# Designing an antibody against a DUF4406 domain protein

A leucine on a loop of the target, a bacterial DUF4406 domain-containing protein, sits cradled by the heavy chain of an antibody Fv. Every structure and binding effect described here is inferred by computation rather than observed.

Target sequence: MKVYIAGKITGNPDYKRQFLDAERYLKSQGHITMNPAVLPAGFEHHEYMTICFAMINVCDAVYFLHNWTVSIGARMEFDHAKSIEKILIFQVVERLESPLPSHMYDNPVFLEVGMNAES

Starting antibody: VH: QVQLQQSGAEVKKPGESLKISCEASGYSSTNFLIGWVRQMPGKGLEWMGIISVGDSVTRYSPPFQGQVTITADRSITTAYLEWSSLKASDTAMYYCARVLLVGGMALFIPWGQGTLVTVSS VL: DIQMTQSPDSLAVSLGERATINCESSQTLSNSDGTINYLAWYQQKPGQPPKLLISWASIRISGVPDRFSGSGSGTSFTLTISSLQAEDVAVYYCQQGNVKPVTFGQGTRLEIK

Predicted starting complex, target first:
Amino acid sequence: MKVYIAGKITGNPDYKRQFLDAERYLKSQGHITMNPAVLPAGFEHHEYMTICFAMINVCDAVYFLHNWTVSIGARMEFDHAKSIEKILIFQVVERLESPLPSHMYDNPVFLEVGMNAES
Amino acid sequence: QVQLQQSGAEVKKPGESLKISCEASGYSSTNFLIGWVRQMPGKGLEWMGIISVGDSVTRYSPPFQGQVTITADRSITTAYLEWSSLKASDTAMYYCARVLLVGGMALFIPWGQGTLVTVSS
Amino acid sequence: DIQMTQSPDSLAVSLGERATINCESSQTLSNSDGTINYLAWYQQKPGQPPKLLISWASIRISGVPDRFSGSGSGTSFTLTISSLQAEDVAVYYCQQGNVKPVTFGQGTRLEIK
């Protein structure tokens, strides 16, 4: 599948590594990745959202990093991806204590939810 | 494709101890979360507590704190629910479920088949 | 703790008709901008363990038939079965995941009329 990676960028000093780790994982599973963390700095938030929505539109699925719910941009991408019926894939947390060790992001467990399910 | 297999039904008397099990198979991670849920006859679902099988970190729902003990054996990927002294009011179906923490939400999927515990004189 | 109250406690619906089950929480289950609703729905058929149907109020889990839909926000949520089938006879539970401890509604029994 073509998979867009969504997660917290603004205010996250580790975002490039987190997005790169997700990209490596998804490629190892045979997917083509769309990684917005490679976009150049210096644009306004609404400009990034315009670009990122276009990226989502051409993908089959969106892969949400564990921190997506605290990101305004990632929540907007969740609403957008849901409204255009993309496959939603979520990075899962399997520990009771936070923050997670970095190695857990290298081998994520995920829950697939969404509209492509058949009864 | 995680599957949870629970130990068989138990018939016990008040005051006896009991330890029931939930064995996980088909997992790809060294860490996973198992939650325990009680369903008294004809009643709804009650969350009892949760354990991380990999490091045995455990949390209890307040009504169950001090009433049961949740443990795990990571070498056989099994979680346990234990009573030191059963009461007739412990008669219920007990489910284990894998807990996924996704986007700040706890989701229970999949569930074990359940263990019926009957405590009577 | 968040109290979860379902209504009705039971209902009977004819095959092929719409079934509607409500869930009300004692506190909001929405995040600050209303984009995320921390509510799930489970189905428990007779003699079976519960099965997750819907997460974040409205998103069906893979393999769940599209006749099941969820809606709502804030403190009020609805599970709808658009065309009831015989295999839908079950008890349905809402579950909040916003505030620890996790709590379930008391259940709604759905029967065929």
């Amino acid at each position: 599948m073509k998979v867009y990676i969504a997660g917290k960028i603004t205010g996250n000093p580790d975002y490039k590594r987190q997005f790169l780790d997700a990209e490596r994982y998804l490629k190892s599973q045979g997917h083509i990745t769309m990684n917005p963390a490679v976009l150049p700095a210096g644009f306004e938030h609404h400009e990034y959202m315009t670009i990122c929505f276009a990226m989502i539109n051409v993908c089959d699925a969106v892969y949400f990093l564990h921190n997506w719910t605290v990101s305004i941009g990632a929540r907007m991408e969740f609403d957008h991806a849901k409204s255009i019926e993309k496959i939603l894939i979520f990075q899962v947390v399997e520990r009771l204590e936070s923050p997670l060790p970095s190695h857990m992001y290298d081998n994520p467990v995920f829950l697939e939810v969404g509209m492509n399910a058949e009864s | 494709q995680v599957q949870l297999q629970q130990s068989g039904a138990e018939v016990k008397k008040p005051g006896e101890s009991l330890k029931i099990s939930c064995e996980a198979s088909g997992y790809s991670s060294t860490n996973f979360l198992i939650g325990w849920v009680r369903q008294m006859p004809g009643k709804g679902l009650e969350w009892m507590g949760i354990i991380s099988v990999g490091d045995s970190v455990t949390r209890y729902s307040p009504p169950f704190q001090g009433q049961v003990t949740i443990t795990a054996d990571r070498s056989i990927t099994t979680a346990y629910l234990e009573w030191s002294s059963l009461k007739a009011s412990d008669t219920a179906m007990y489910y284990c479920a894998r807990v996924l923490l996704v986007g700040g939400m706890a989701l229970f999927i999949p569930w074990g088949q359940g263990t019926l515990v009957t405590v009577s004189s | 703790d968040i109290q979860m109250t379902q209504s009705p406690d039971s209902l009977a619906v004819s095959l092929g008709e719409r079934a509607t089950i409500n869930c009300e929480s004692s506190q909001t289950l929405s995040n600050s901008d209303g984009t995320i609703n921390y509510l799930a729905w489970y189905q428990q058929k007779p003699g079976q363990p519960p099965k997750l149907l819907i997460s974040w109020a409205s998103i069906r889990i893979s393999g769940v038939p599209d006749r099941f839909s969820g809606s709502g926000s804030g403190t009020s949520f609805t599970l709808t079965i658009s065309s009831l089938q015989a295999e839908d006879v079950a008890v349905y539970y809402c579950q909040q995941g916003n505030v620890k401890p996790v709590t379930f509604g008391q259940g709604t029994r759905l029967e065929i009329k």

Numbering is sequential along each chain. Antibody residues are marked heavy or light, and all others belong to the target. The heavy chain covers that leucine, Leu96, and the stretch back to Phe90. The light chain meets the helical surface bearing Arg75 and Lys82 and reaches toward Val113. Each design mutates the template, meaning the best antibody so far.

1. Is light Ile36 to Val an upgrade over the template? Prediction: No, it's a large downgrade. In CDR-L1, the isoleucine rests against Trp68, Thr69 and Arg75. Valine is one carbon shorter and may underfill that space, but the mutant cannot be reliably placed on the target, so its contacts are unknown.

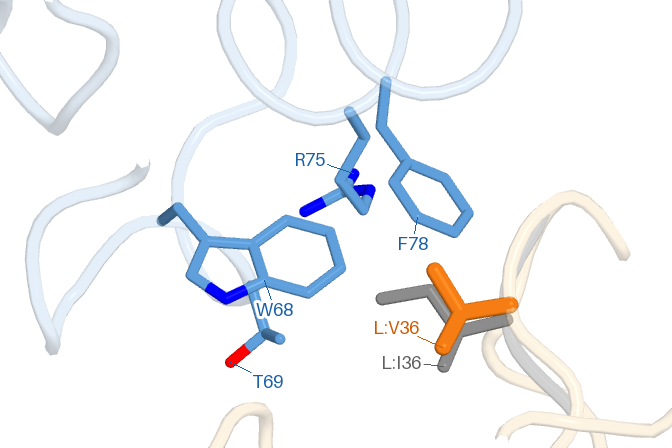
Light Ile36 to Val, overlaid on the earlier pose, with the old side chain gray, the new one orange and target Trp68, Thr69, Arg75 and Phe78 blue. Throughout, dashed lines are the polar contacts of just the one model drawn; the text goes by what most predictions agree on, which may be fewer bonds.

2. Does heavy Asn31 to Gly improve recognition of the target? Prediction: No, recognition is essentially unaffected. This CDR-H1 asparagine only grazes Glu94 and Arg95, and glycine still brushes Glu94. The side chain apparently contributes little.

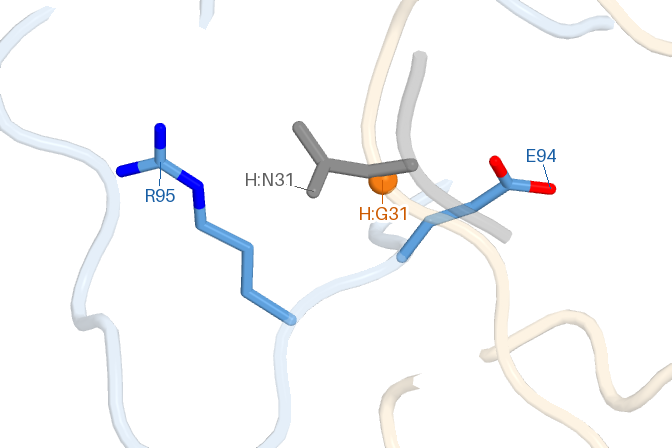
Heavy Asn31 to Gly, with target Glu94 and Arg95.

3. Does heavy Asn31 to His give the target a stronger partner? Prediction: No, a roughly equivalent one. Histidine lies against Arg95 and hydrogen-bonds to it, where asparagine made only glancing contact. The pose also shifts, which may offset any benefit. The template keeps its asparagine.

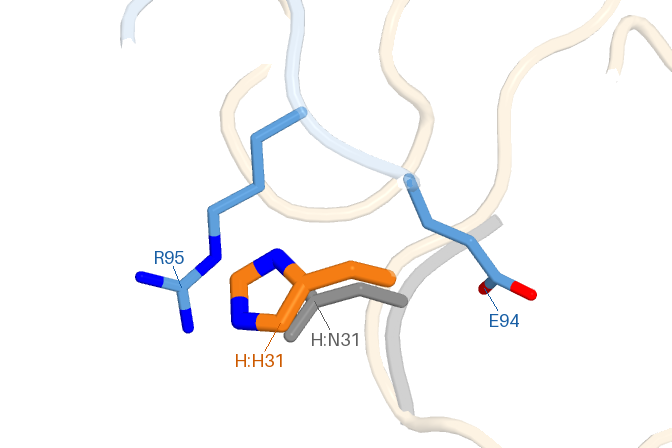
Heavy Asn31 to His, with target Glu94 and Arg95.

4. Does light Ile61 to Leu cost us anything in binding? Prediction: Yes, a great deal is lost. The isoleucine, in CDR-L2, only skims Leu111 and Val113, yet with leucine no dependable binding arrangement emerges. Such faint contacts do not explain so large a loss.

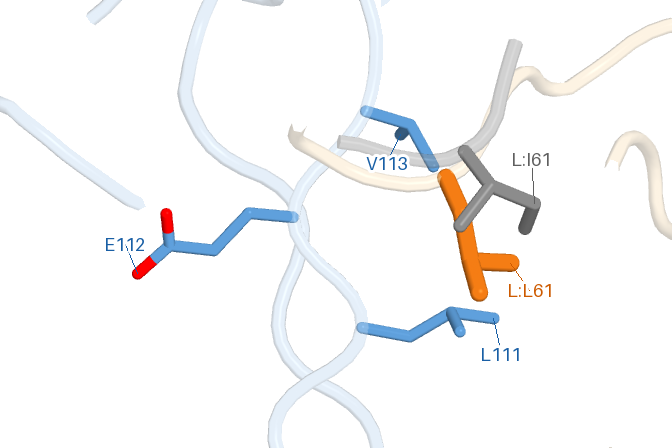
Light Ile61 to Leu, with target Leu111, Glu112 and Val113.

5. Does light Ser58 to Asp affect how the antibody binds? Prediction: It seems to, and binding improves. Serine in this CDR-L2 position hardly reaches Lys82, whereas aspartate forms a salt bridge with it. Pairing a negative carboxylate with the positive lysine probably accounts for the gain. The mutation joins the template.

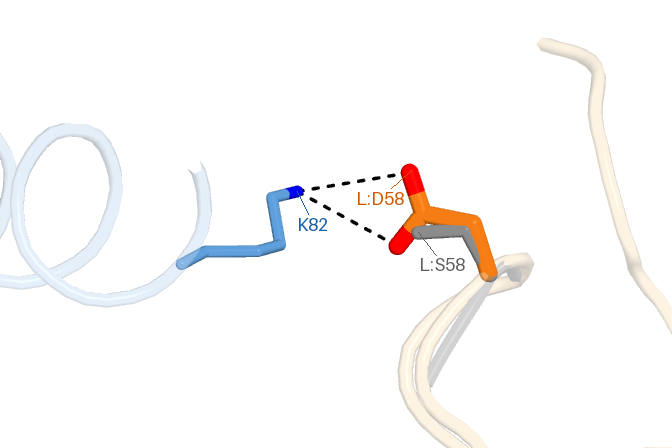
Light Ser58 to Asp, with target Lys82.

6. Is light Ile59 to Val an upgrade over the template? Prediction: Yes, it's an upgrade, and it is carried forward. The smaller CDR-L2 side chain keeps the same partners, Phe78, Lys82 and Val113, while light Thr35 gains contact with Arg75. Trimming a carbon may let the light chain settle more comfortably against the helix.

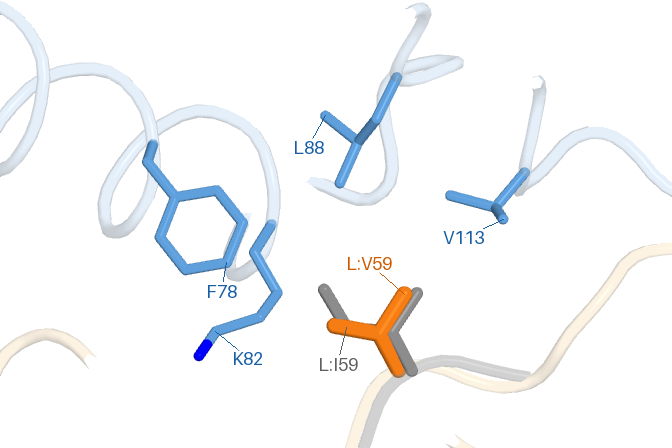
Light Ile59 to Val, with target Phe78, Lys82, Leu88 and Val113.

7. Does light Asp33 to Tyr improve recognition of the target? Prediction: No, recognition worsens sharply. The CDR-L1 aspartate forms a salt bridge with Arg75, while tyrosine lies against Ile72 and Arg75 without supplying a charge. Light Thr35 also loses its hold on Arg75, although light Trp56 gains Trp68. The new packing appears to be a poor substitute for the charge pair.

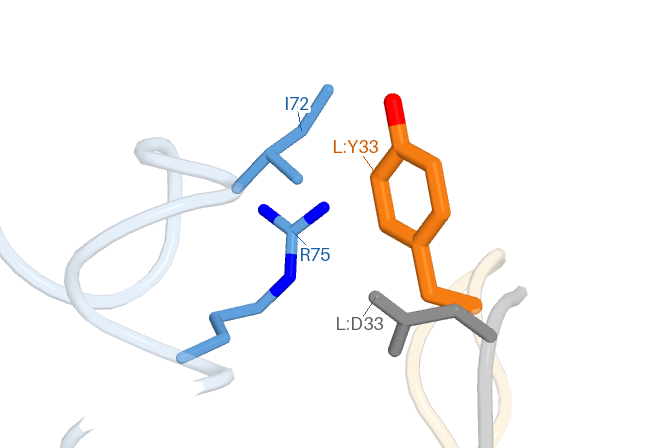
Light Asp33 to Tyr, with target Ile72 and Arg75.

8. Does heavy Val57 to Thr give the target a stronger partner? Prediction: No, a comparable one, so valine stays. Both side chains sit against Leu96 and Glu97 from CDR-H2. Threonine has nearly the shape of valine, which likely explains why its hydroxyl is tolerated.

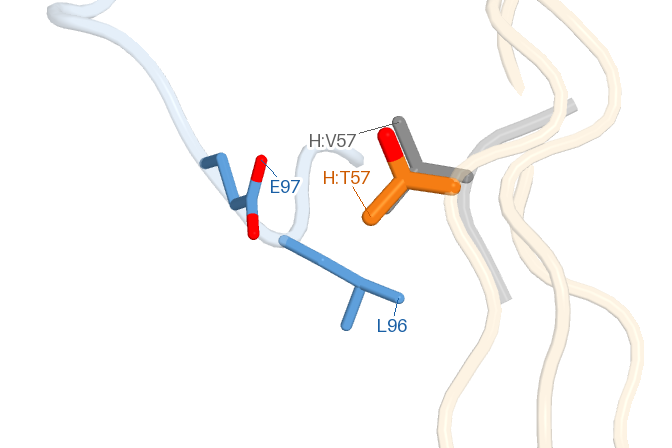
Heavy Val57 to Thr, with target Leu96 and Glu97.

9. Does heavy Tyr27 to Asp cost us anything in binding? Prediction: No real cost; binding holds. In the template, this CDR-H1 tyrosine hydrogen-bonds to Glu94, whereas aspartate makes no lasting contact with the target. The bond seems dispensable, but nothing is gained, and tyrosine remains.

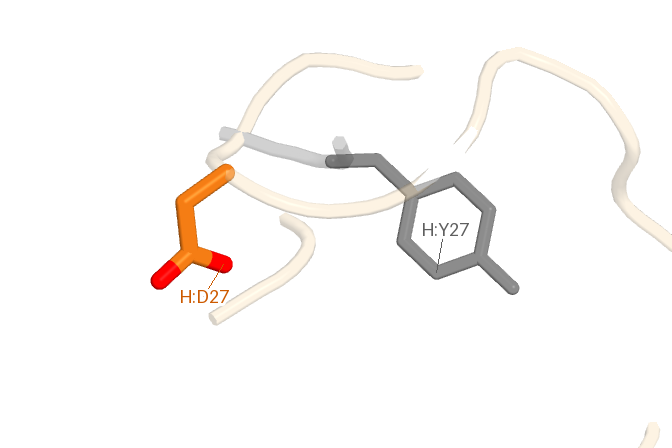
Heavy Tyr27 to Asp, with the old antibody overlaid on the new pose and no target residue near enough to draw.

10. Does heavy Arg98 to Ser affect how the antibody binds? Prediction: It seems to, and binding weakens greatly. This CDR-H3 arginine forms a salt bridge with Glu94 in the starting complex, though in the template it only brushes Glu94 and Val109. Serine holds neither. Light Thr35 also slips from Arg75, and light Ser62 loses its hydrogen bond to the Glu112 backbone. The arginine may provide both charge attraction and support for the wider interface.

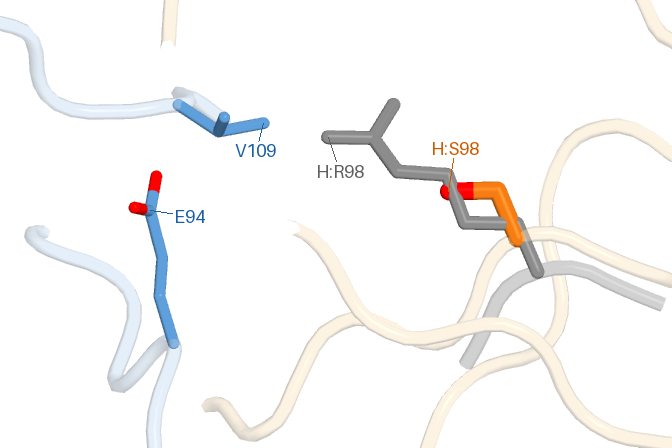
Heavy Arg98 to Ser, with target Glu94 and Val109.

11. Is heavy Leu107 to Phe an upgrade over the template? Prediction: No, it's a sideways move, and leucine stays. The larger CDR-H3 side chain presses on Leu111, which leucine only skims. Heavy Val102 also gains Leu111, light Trp56 gains Trp68, and light Arg60 forms a backbone hydrogen bond with Gly114. The contacts do not explain why these additions bring no benefit.

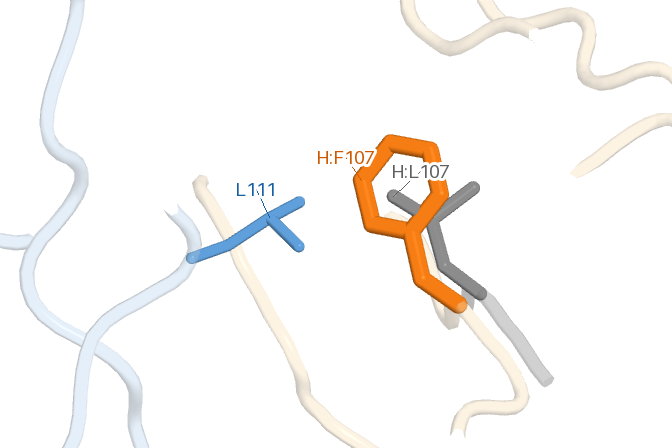
Heavy Leu107 to Phe, with target Leu111.

12. Does heavy Arg98 to Ile improve recognition of the target? Prediction: No, recognition becomes far worse. Isoleucine gives up the faint contacts with Glu94 and Val109, and heavy Arg59 loses both its packing against Leu96 and its hydrogen bond to that residue's backbone. New contacts from light Trp56 to Trp68 and light Ile61 to Leu111 do not compensate. Since a small polar replacement and a hydrophobic one both fare badly, arginine's charge or reach probably matters.

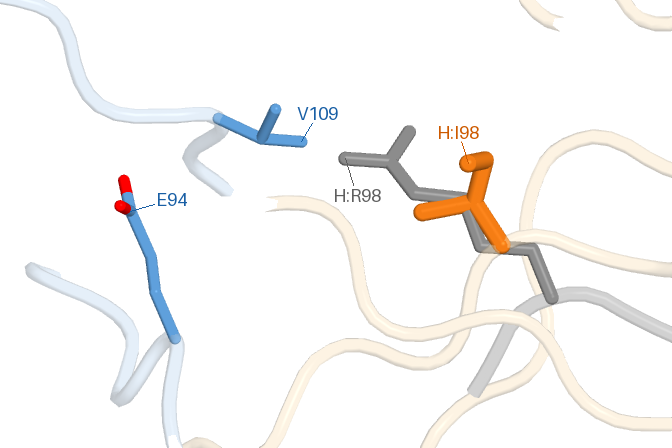
Heavy Arg98 to Ile, with target Glu94 and Val109.

13. Does light Thr35 to Leu give the target a stronger partner? Prediction: Yes, a stronger one, which becomes the template. Threonine in CDR-L1 rests on Arg75, while leucine extends across Arg75, Met76 and Asp79. Nearby, light Asp33 adds packing against Arg75 and light Ile36 against Phe78. The heavy Gly103 backbone gains a hydrogen bond to Thr69, although heavy Leu100 loses Leu111. The longer nonpolar side chain plausibly helps by covering more of the helix, including its methionine.

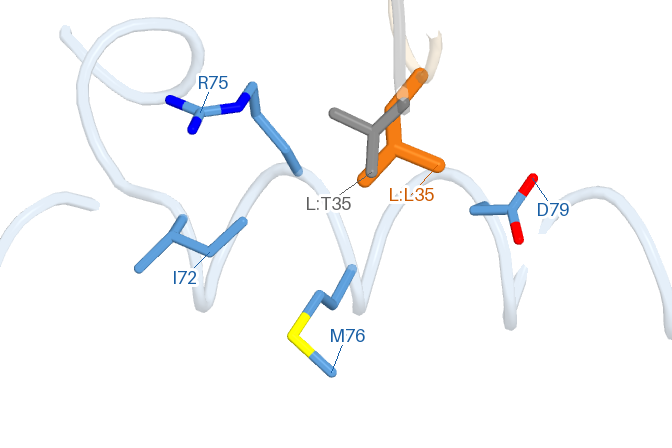
Light Thr35 to Leu, with target Ile72, Arg75, Met76 and Asp79.

14. Does heavy Val102 to Ala cost us anything in binding? Prediction: Yes, binding weakens, so valine stays. This CDR-H3 valine leans on the ring of Phe90, whereas alanine merely grazes Phe90, Val92 and Leu111. Heavy Gly103 loses its bond to Thr69, and light Ile61 trades Leu111 for Val113. Heavy Leu100 regains Leu111 and light Arg60 bonds to the Gly114 backbone, but these apparently cannot make up for the poorer fit.

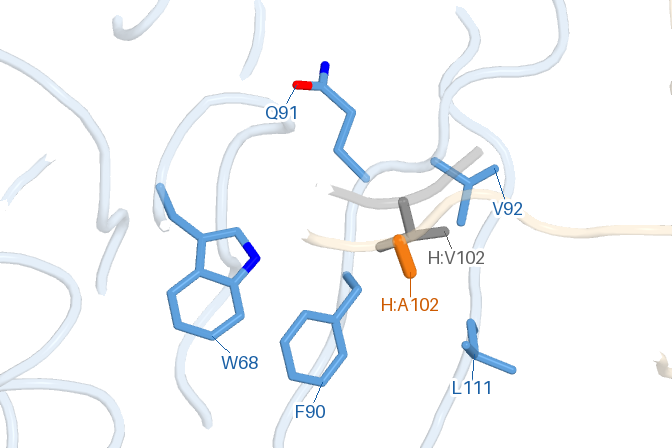
Heavy Val102 to Ala, with target Trp68, Phe90, Gln91, Val92 and Leu111.

The best antibody overall is design 13, which combines light Ser58 to Asp, light Ile59 to Val and light Thr35 to Leu. It is predicted to bind far better than the starting antibody, and its interface is modelled with confidence.

Final antibody: VH: QVQLQQSGAEVKKPGESLKISCEASGYSSTNFLIGWVRQMPGKGLEWMGIISVGDSVTRYSPPFQGQVTITADRSITTAYLEWSSLKASDTAMYYCARVLLVGGMALFIPWGQGTLVTVSS VL: DIQMTQSPDSLAVSLGERATINCESSQTLSNSDGLINYLAWYQQKPGQPPKLLISWADVRISGVPDRFSGSGSGTSFTLTISSLQAEDVAVYYCQQGNVKPVTFGQGTRLEIK

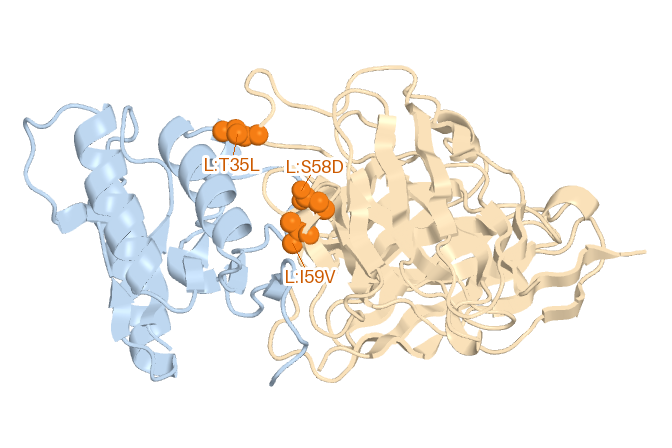
The whole final complex, with the target pale blue, the antibody pale orange and the mutated side chains as orange spheres.

What does this target want from a binder? Along its helical surface, the predictions favor acidic side chains facing basic ones, with light Asp33 at Arg75 and light Asp58 at Lys82. Around these pairs they favor nonpolar side chains of particular sizes: leucine at light 35, isoleucine at light 36 and valine at light 59. On the heavy chain they favor arginine at 98, near Glu94, and valine at 102, against Phe90. Heavy Leu33, heavy Ile50 and heavy Val57 form the hydrophobic cradle for Leu96, though only the last is varied here.

The predictions argue against replacing heavy Arg98 or light Asp33 with uncharged residues, shortening light Ile36 or heavy Val102, and putting leucine at light 61. Heavy positions 27, 31, 57 and 107 tolerate the mutations tried without benefit, so an added contact alone is no reason to expect stronger binding.